Substitutions in an antibody Fv designed against a DUF3343 protein

The target was a DUF3343 domain-containing protein from an Anaerolineae bacterium.

Target sequence: MVAYVLFRSPQAAMRAEAVLRREGLAVRLVPAPRHLSAECSTALSFDAPDGLSSRVEASLREAGVPFVGIHLLDDASEAAEK

Starting Fv, numbered sequentially along each chain: VH: QVQLQESGPGLVKPSETLSLTCTVSGGSISNRYYLWGWIRQPPGKGLEWIGSILFTGGTDYNPSLKSRVTISVDTSKNQFSLKMNSMTAADTAVYYCARGELLTDDDDGDDDWQGLVYWGQGTLVTVSS VL: QSALTQPPSVSGAPGQRVAISCTGSSANTGYFDVTHWYQQLPRTAPKLLIYGNSKRPSGVPDRFSGSQSGTSASLVITGLQPEDEADYFCQSIEDDDFEIVFGTGTKVTVL

Modelled complex:
Amino acid sequence: MVAYVLFRSPQAAMRAEAVLRREGLAVRLVPAPRHLSAECSTALSFDAPDGLSSRVEASLREAGVPFVGIHLLDDASEAAEK
Amino acid sequence: QVQLQESGPGLVKPSETLSLTCTVSGGSISNRYYLWGWIRQPPGKGLEWIGSILFTGGTDYNPSLKSRVTISVDTSKNQFSLKMNSMTAADTAVYYCARGELLTDDDDGDDDWQGLVYWGQGTLVTVSS
Amino acid sequence: QSALTQPPSVSGAPGQRVAISCTGSSANTGYFDVTHWYQQLPRTAPKLLIYGNSKRPSGVPDRFSGSQSGTSASLVITGLQPEDEADYFCQSIEDDDFEIVFGTGTKVTVL
Repeated sequence: MVAYVLFRSPQAAMRAEAVLRREGLAVRLVPAPRHLSAECSTALSFDAPDGLSSRVEASLREAGVPFVGIHLLDDASEAAEK
Repeated sequence: QVQLQESGPGLVKPSETLSLTCTVSGGSISNRYYLWGWIRQPPGKGLEWIGSILFTGGTDYNPSLKSRVTISVDTSKNQFSLKMNSMTAADTAVYYCARGELLTDDDDGDDDWQGLVYWGQGTLVTVSS
Repeated sequence: QSALTQPPSVSGAPGQRVAISCTGSSANTGYFDVTHWYQQLPRTAPKLLIYGNSKRPSGVPDRFSGSQSGTSASLVITGLQPEDEADYFCQSIEDDDFEIVFGTGTKVTVL
């Protein structure tokens, strides 16, 4: 399972990366997968074992980092992305 | 030492498109800790953020300008660029490119804001018929 | 996009103290957890002067200090010097969508 957090701005994505990295999460700044959003250009991707996407959401909300949504994809869908 | 240099025409006719390029030397544009910005300053006035781009191509724009602004990045040339359509006399300004950084300080913990640490010297763009 | 409000000008004699306020507009209460300040000497690009509300980059004298409280931030220059005559801009991020926001700018005149 791979998850994507979508952001309207690169600044929000960079702040989110910093917050999550302090918690020991391996996240990557990537272009937002185009099938997930028409309006978001930047995302963070991470491997999402059970419960991790919920923990990520909670951490970003507590830190006040705005995001558009979190999407879970299986490895086949992620591989089709490019 | 990182340096940023704006290049492009200094004179643009009304209704035409401004095109500027920022060339980065002394460091790579491809870096997840840096955000690349365009800022302008009308003569004798304040600073206005135009927009920013991450090396992956993700952009954000000043809402008041976004309908006519496009920022792009060319990592193979270590450059990023600004296009602004439909120029008017109100767009006469010095245009700066800058590198924004996530300024993390352990004093306050989670206070991560984008500081514009390196600036180009600026280029005056005059819109005149 | 809103600008942060700064006084248009302040002045002082050499050795005096001046303070520059930076406040959010009534439509934007401001997110002032972190504020940066820039000094712009005449005919030059801005230079980062204060980051993270109160931290000085290497080479910035300790007579420059910053603070933040509520919806406002302040830059203080003590021991005012002739070379401090410049424009000063605060910078924060718009709290709705993390867009970079500058203050309206303050001209410091040294008498």

All structures and binding effects described here were computed, and none was measured.

Trial 1. Heavy-chain Tyr34Leu/Leu54Pro/Gly109Ala altered three loops at once. Leu54, in CDR-H2, had rested against target Pro10, Met14 and Leu29, while Tyr34 grazed target Met14 and Gly109 grazed target Arg22. The variant came out far behind the starting design in the prediction, with no reliable pose. Proline may have distorted CDR-H2, but the three effects could not be separated.

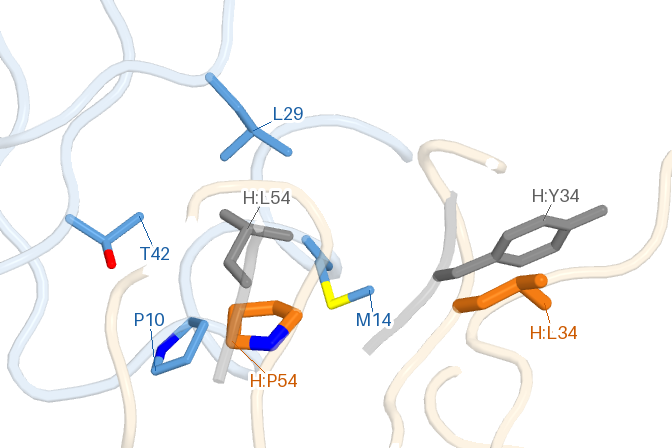
Heavy-chain Leu54Pro and Tyr34Leu near target Pro10, Met14, Leu29 and Thr42, with old side chains gray, new ones orange and target residues blue. The close-ups each come from a single predicted structure, whose polar contacts are dashed; the text goes by what most predictions agree on, which may be fewer bonds.

Trial 2. Heavy-chain Tyr33Trp/Gly58Arg/Thr59Leu replaced a tyrosine that brushed target Met14, a glycine lying lightly against target Pro10, Ser41 and Thr42, and a threonine whose hydrogen bond to target Ser41 involved the backbone. The set was computed to be strongly unfavorable. Its placement was uncertain, so crowding by the larger side chains was only a possible explanation.

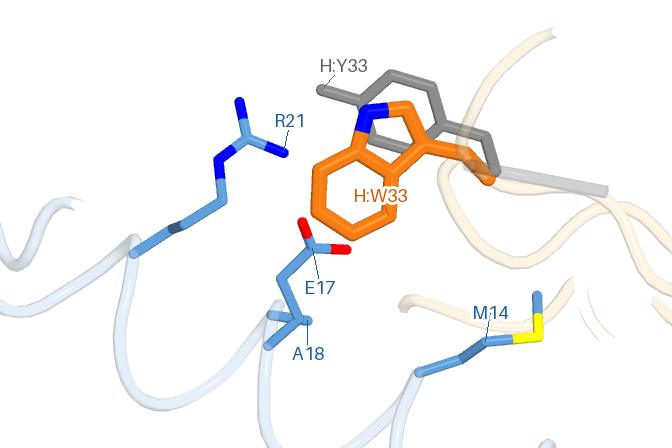
Heavy-chain Tyr33Trp, laid onto the earlier design's pose, near target Met14, Glu17, Ala18 and Arg21.

Trial 3. Heavy-chain Gly58Asn, made alone, added a small amide where CDR-H2 skimmed target Pro10, Ser41 and Thr42. It fell behind the baseline in the prediction and yielded no dependable pose. The loop may have needed glycine's small size or backbone freedom.

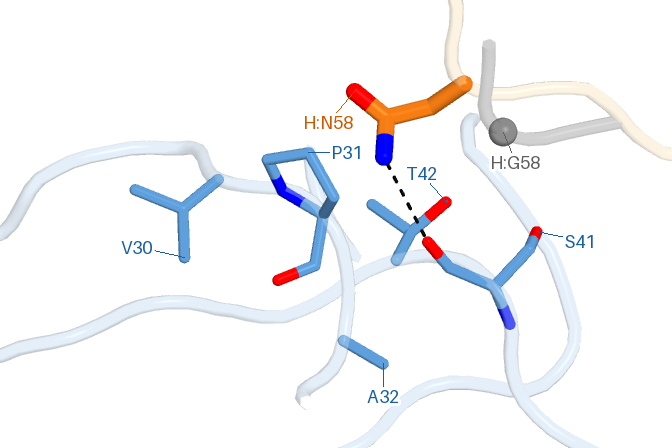
Heavy-chain Gly58Asn near target Val30, Pro31, Ala32, Ser41 and Thr42.

Trial 4. Heavy-chain Thr56Gly removed a CDR-H2 side chain that leaned on Pro31 in a target strand. The computed effect was unfavorable, and the pose was again uncertain. Glycine presumably gave up that packing and may also have loosened the loop.

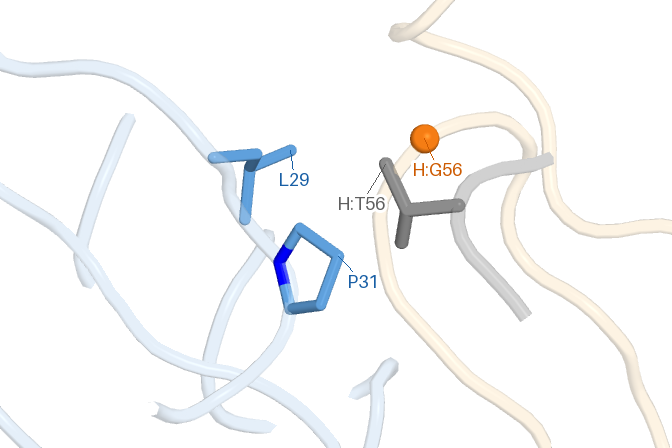
Heavy-chain Thr56Gly near target Leu29 and Pro31.

Trial 5. Heavy-chain Asp112Met exchanged a CDR-H3 carboxylate that only grazed Arg15 and Ala18 on the target helix. The variant came out far ahead in the prediction and became the baseline. Met112 settled against Ala18, and backbone hydrogen bonds appeared from heavy-chain Asp108 to target Arg22 and from light-chain Phe98 to target Gln11. A flexible nonpolar side chain probably suited the alanine's surface better than a charge that had formed no salt bridge.

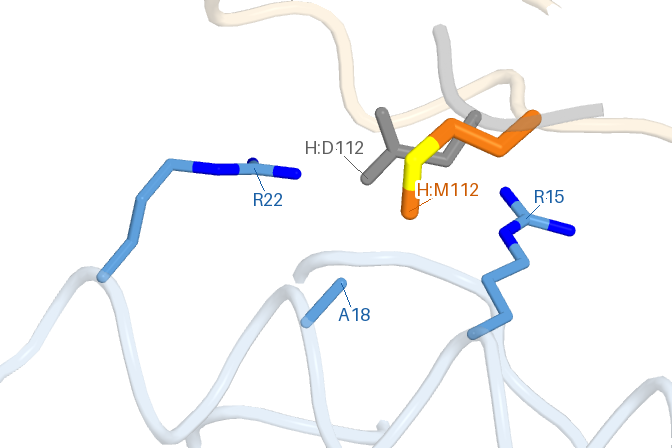
Heavy-chain Asp112Met near target Arg15, Ala18 and Arg22.

Trial 6. Heavy-chain Gly58Gln put a longer amide at the glycine bordering target Pro10, Ser41 and Thr42. This was computed to be unfavorable. Gln58 lay against target Pro31, Ser41 and Thr42, and heavy-chain Trp113 reached target Arg15, but heavy-chain Thr56 lost its hold on Pro31. As with asparagine, a side chain here seemed to disturb the fit of the loop.

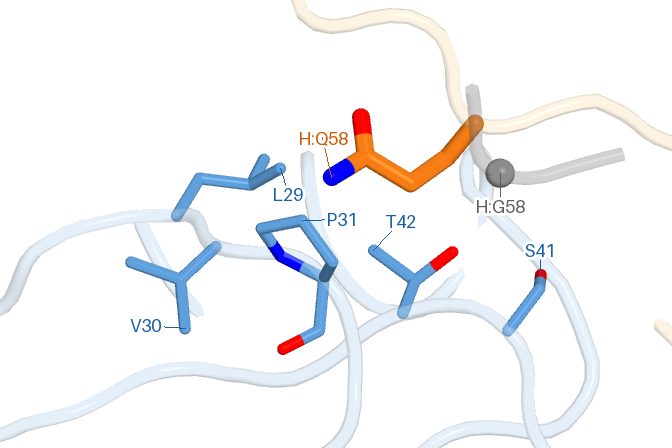
Heavy-chain Gly58Gln near target Leu29, Val30, Pro31, Ser41 and Thr42.

Trial 7. Heavy-chain Leu54Val shortened the side chain seated on target Pro10, Met14 and Leu29. The prediction put it ahead, and it was carried forward. Valine kept the same partners, while heavy-chain Trp113 gained packing against target Gln11, Ala12 and Arg15 and light-chain Phe98 lost it against Gln11 and Ala12. The nonpolar patch evidently accepted a smaller aliphatic group, although the local contacts did not explain the gain.

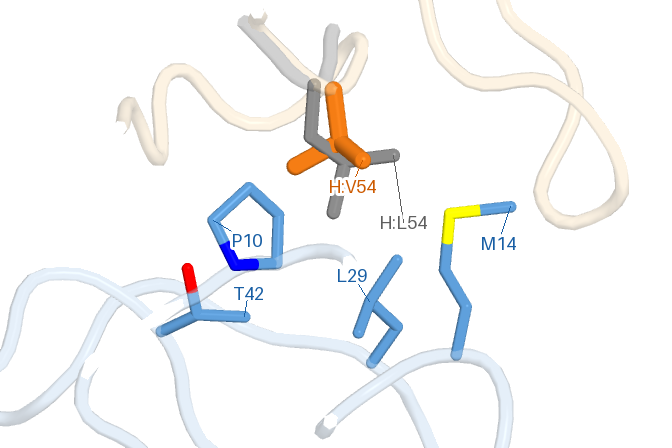
Heavy-chain Leu54Val near target Pro10, Met14, Leu29 and Thr42.

Trial 8. Heavy-chain Gly100Glu introduced a charge at a CDR-H3 position with no lasting target contact. It came out behind in the prediction. The glutamate merely brushed target Gln11. Light-chain Phe98 recovered its packing, but heavy-chain Val54 left target Leu29, heavy-chain Met112 left target Arg15, and heavy-chain Asp60 lost a hydrogen bond to Gln11. An unpaired charge apparently unsettled the surrounding interface.

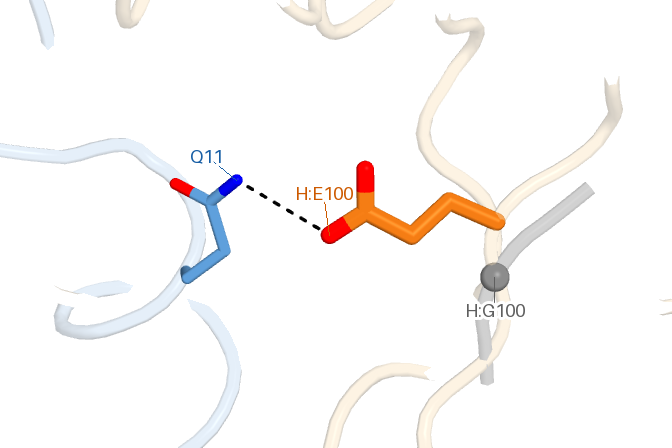
Heavy-chain Gly100Glu near target Gln11.

Trial 9. Heavy-chain Gly109Asp changed a CDR-H3 residue whose backbone was hydrogen-bonded to target Arg22. The computed effect was neutral, and glycine was retained. Asp109 formed a salt bridge with Arg22, while heavy-chain Trp113 withdrew from target Gln11 and Ala12. Exchanging one polar link for another may have offered little net benefit.

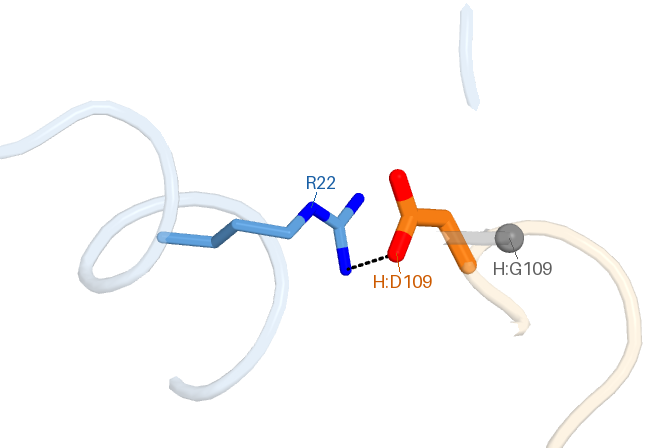
Heavy-chain Gly109Asp near target Arg22.

Trial 10. Heavy-chain Arg32Ser removed a CDR-H1 arginine that paired with target Glu17 but also lay against the like-charged target Arg21. The variant came out level with the baseline in the prediction and was not kept. Serine hydrogen-bonded to Glu17 and touched target Leu29. Relief of the repulsion plausibly offset the lost salt bridge.

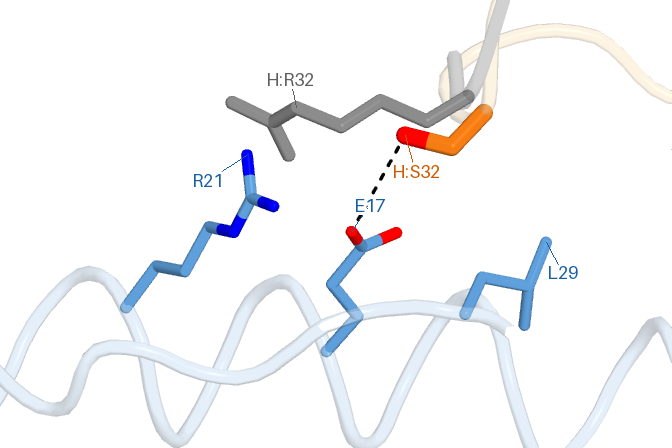
Heavy-chain Arg32Ser near target Glu17, Arg21 and Leu29.

Trial 11. Heavy-chain Tyr33Asn/Val54Leu was combined with light-chain Ile93Glu. Tyr33 had grazed target Met14, Val54 had covered target Pro10, Met14 and Leu29, and Ile93, in CDR-L3, had made no persistent contact. The combination was computed to be favorable and became the baseline. Asn33 and Leu54 kept their predecessors' contacts, Glu93 formed a salt bridge with target Arg15, and light-chain Asp97 gained backbone hydrogen bonds to target Ser9 and Gln11. Heavy-chain Leu102 and Asp110 let go of Arg15. The new charge pair was a plausible contributor, but its effect was not isolated.

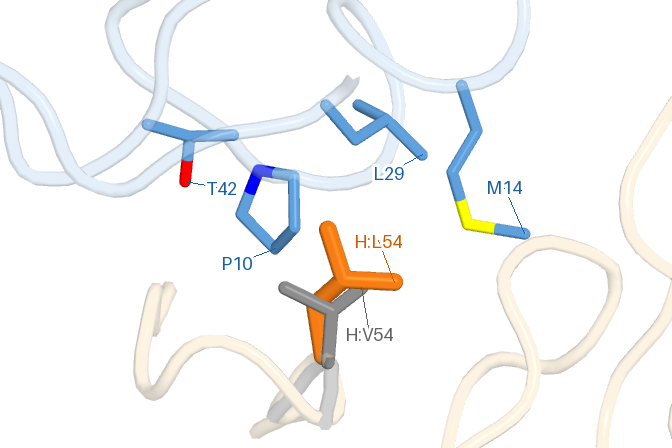
Heavy-chain Val54Leu near target Pro10, Met14, Leu29 and Thr42.

Trial 12. Heavy-chain Gln114Thr placed a short, branched residue where CDR-H3 lightly touched target Met14. The prediction left it behind the baseline. Thr114 just reached target Gln11, and hydrogen bonds were lost from heavy-chain Asp60 to Gln11 and from light-chain Asp97 to target Ser9 and Gln11. Glutamine may have supported this polar network indirectly.

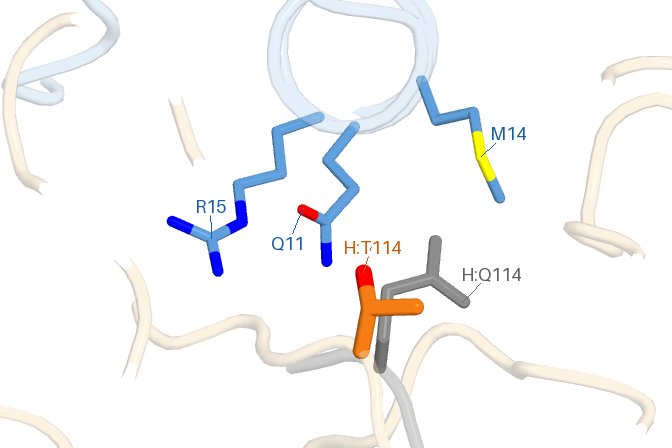
Heavy-chain Gln114Thr near target Gln11, Met14 and Arg15.

Trial 13. Heavy-chain Thr104Val swapped a hydroxyl for a methyl group at a CDR-H3 position without a stable target contact. The prediction was essentially unchanged, and threonine stayed. Valine also remained clear of the target, which probably explained the indifference.

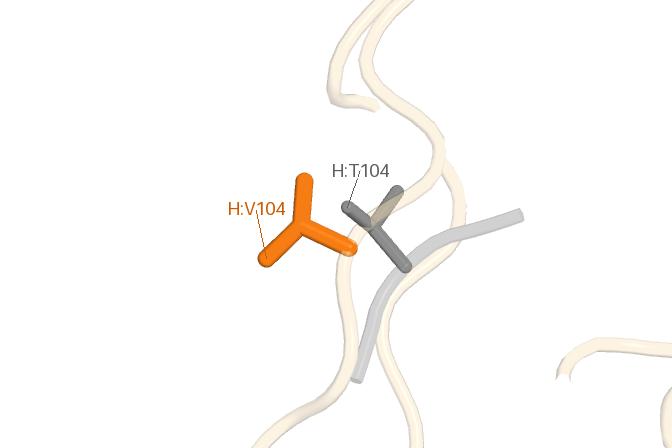
Heavy-chain Thr104Val, with no target residue close enough to be drawn.

Trial 14. Light-chain Tyr31Ala removed a CDR-L1 ring that had hydrogen-bonded to target Arg15 in the starting design but had no regular partner in the baseline. It was computed to be neutral and was not adopted. Alanine made no contact either, suggesting that the ring was dispensable by this stage.

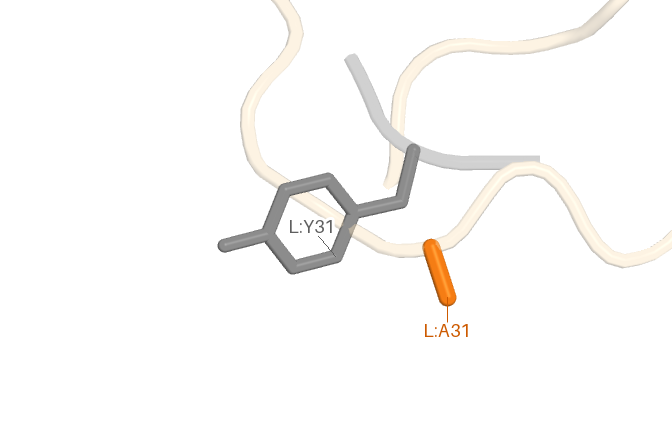
Light-chain Tyr31Ala, with no target residue close enough to be drawn.

Trial 15. Heavy-chain Tyr34Pro/Gln114Thr was joined with light-chain Tyr31Ala. Both heavy-chain residues had skimmed target Met14, while the light-chain tyrosine stood apart from the target. The variant came out far behind in the prediction. Pro34 still grazed Met14 and Thr114 grazed target Arg15. Some packing appeared elsewhere, but light-chain Phe98 lost target Val65. Since Gln114Thr alone had cost less and Tyr31Ala had been neutral, proline may have added to the penalty by straining CDR-H1, although it was never tested alone.

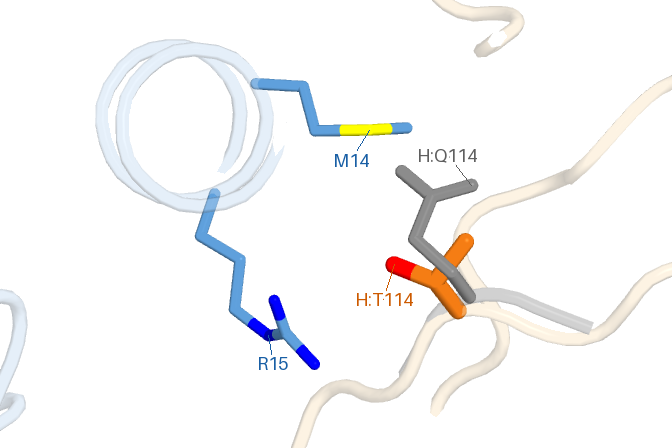
Heavy-chain Gln114Thr near target Met14 and Arg15.

Trial 16. Heavy-chain Leu54Gln brought a polar amide to the position covering target Pro10, Met14 and Leu29. The computed result was unfavorable. Glutamine kept Pro10 and Leu29 and hydrogen-bonded to target Thr42, but no longer lay against Met14. Hydrogen bonds also shifted elsewhere, including the loss of the one between heavy-chain Thr59 and target Ser41. The new polar contacts apparently could not replace the nonpolar cover given by leucine or valine.

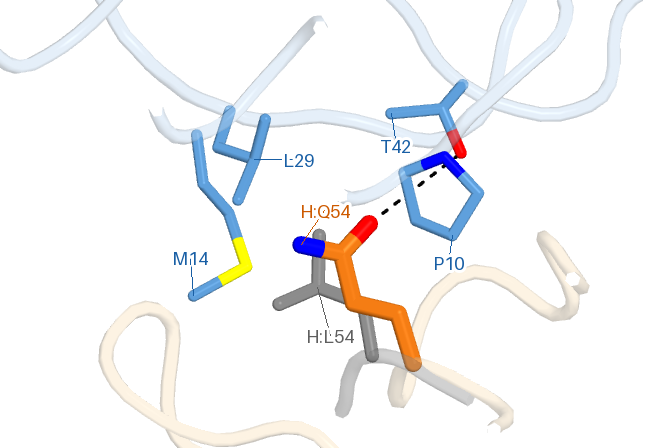
Heavy-chain Leu54Gln near target Pro10, Met14, Leu29 and Thr42.

Trial 17. Heavy-chain Thr104Val/Gly109Ser accompanied light-chain Val34Ala. Of the old residues, only Gly109 had engaged the target, through its backbone hydrogen bond to Arg22. The set came out behind in the prediction. Ser109 only brushed Arg22, Val104 met target Ala18, and Ala34 stayed out of contact. Heavy-chain Asp111 gained a salt bridge with Arg22, but heavy-chain Thr56 lost target Val30 and Pro31. Thr104Val had been neutral alone, so the cost probably arose from the other substitutions or from the combination.

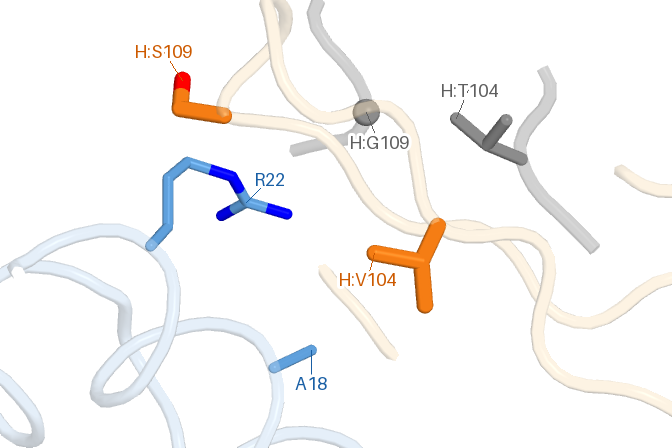
Heavy-chain Gly109Ser and Thr104Val, with the old binder laid onto the new pose, near target Ala18 and Arg22.

Trial 18. Heavy-chain Asp110Gly removed a CDR-H3 carboxylate that formed a salt bridge with target Arg22. No appreciable change was computed, and the baseline stood. Gly110 hydrogen-bonded to Arg22 through its backbone, and heavy-chain Met112 gained packing against the same arginine. These contacts may have compensated for the lost charge pair.

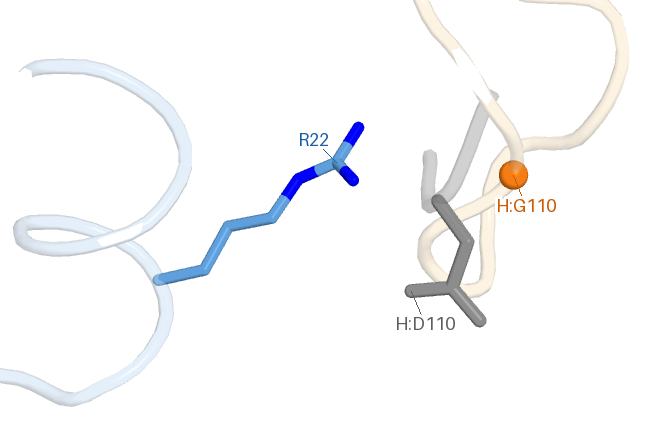
Heavy-chain Asp110Gly near target Arg22.

The best design was that of trial 11, which came out far ahead of the start in the prediction and had a confidently modelled interface. It carried heavy-chain Tyr33Asn/Asp112Met and light-chain Ile93Glu, with heavy-chain position 54 returned to leucine.

Final sequence: VH: QVQLQESGPGLVKPSETLSLTCTVSGGSISNRNYLWGWIRQPPGKGLEWIGSILFTGGTDYNPSLKSRVTISVDTSKNQFSLKMNSMTAADTAVYYCARGELLTDDDDGDDMWQGLVYWGQGTLVTVSS VL: QSALTQPPSVSGAPGQRVAISCTGSSANTGYFDVTHWYQQLPRTAPKLLIYGNSKRPSGVPDRFSGSQSGTSASLVITGLQPEDEADYFCQSEEDDDFEIVFGTGTKVTVL

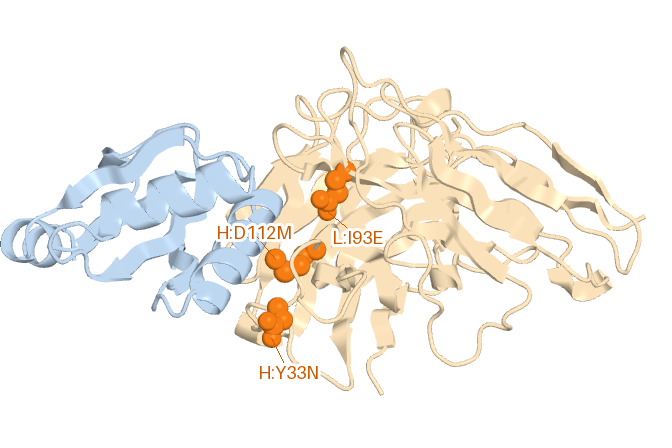
The final complex, with the target pale blue, the binder pale orange and side chains that differ from the start shown as orange spheres.

The predictions favored nonpolar cover along the target helix and the neighboring strand. This meant methionine rather than aspartate at heavy-chain 112 against target Ala18, and leucine or valine at heavy-chain 54 against target Pro10, Met14 and Leu29. They also favored keeping heavy-chain Thr56 against target Pro31, glycine at heavy-chain 58 and 100, and glutamine at heavy-chain 114. Heavy-chain Leu35, Leu102 and Trp113 and light-chain Phe98 supplied further packing in the model but were never varied.

Among polar contacts, the favored design paired light-chain Glu93 with target Arg15 and held target Ser9, Gln11 and Ser41 through heavy-chain Thr59 and Asp60 and light-chain Asp97. Salt bridges to target Glu17 and Arg22 appeared interchangeable with hydrogen bonds. The predictions argued against a polar amide on the nonpolar patch, an unpaired charge at heavy-chain 100 and a side chain at heavy-chain 58. Proline at heavy-chain 34 or 54 also warranted caution, although it was seen only in combinations.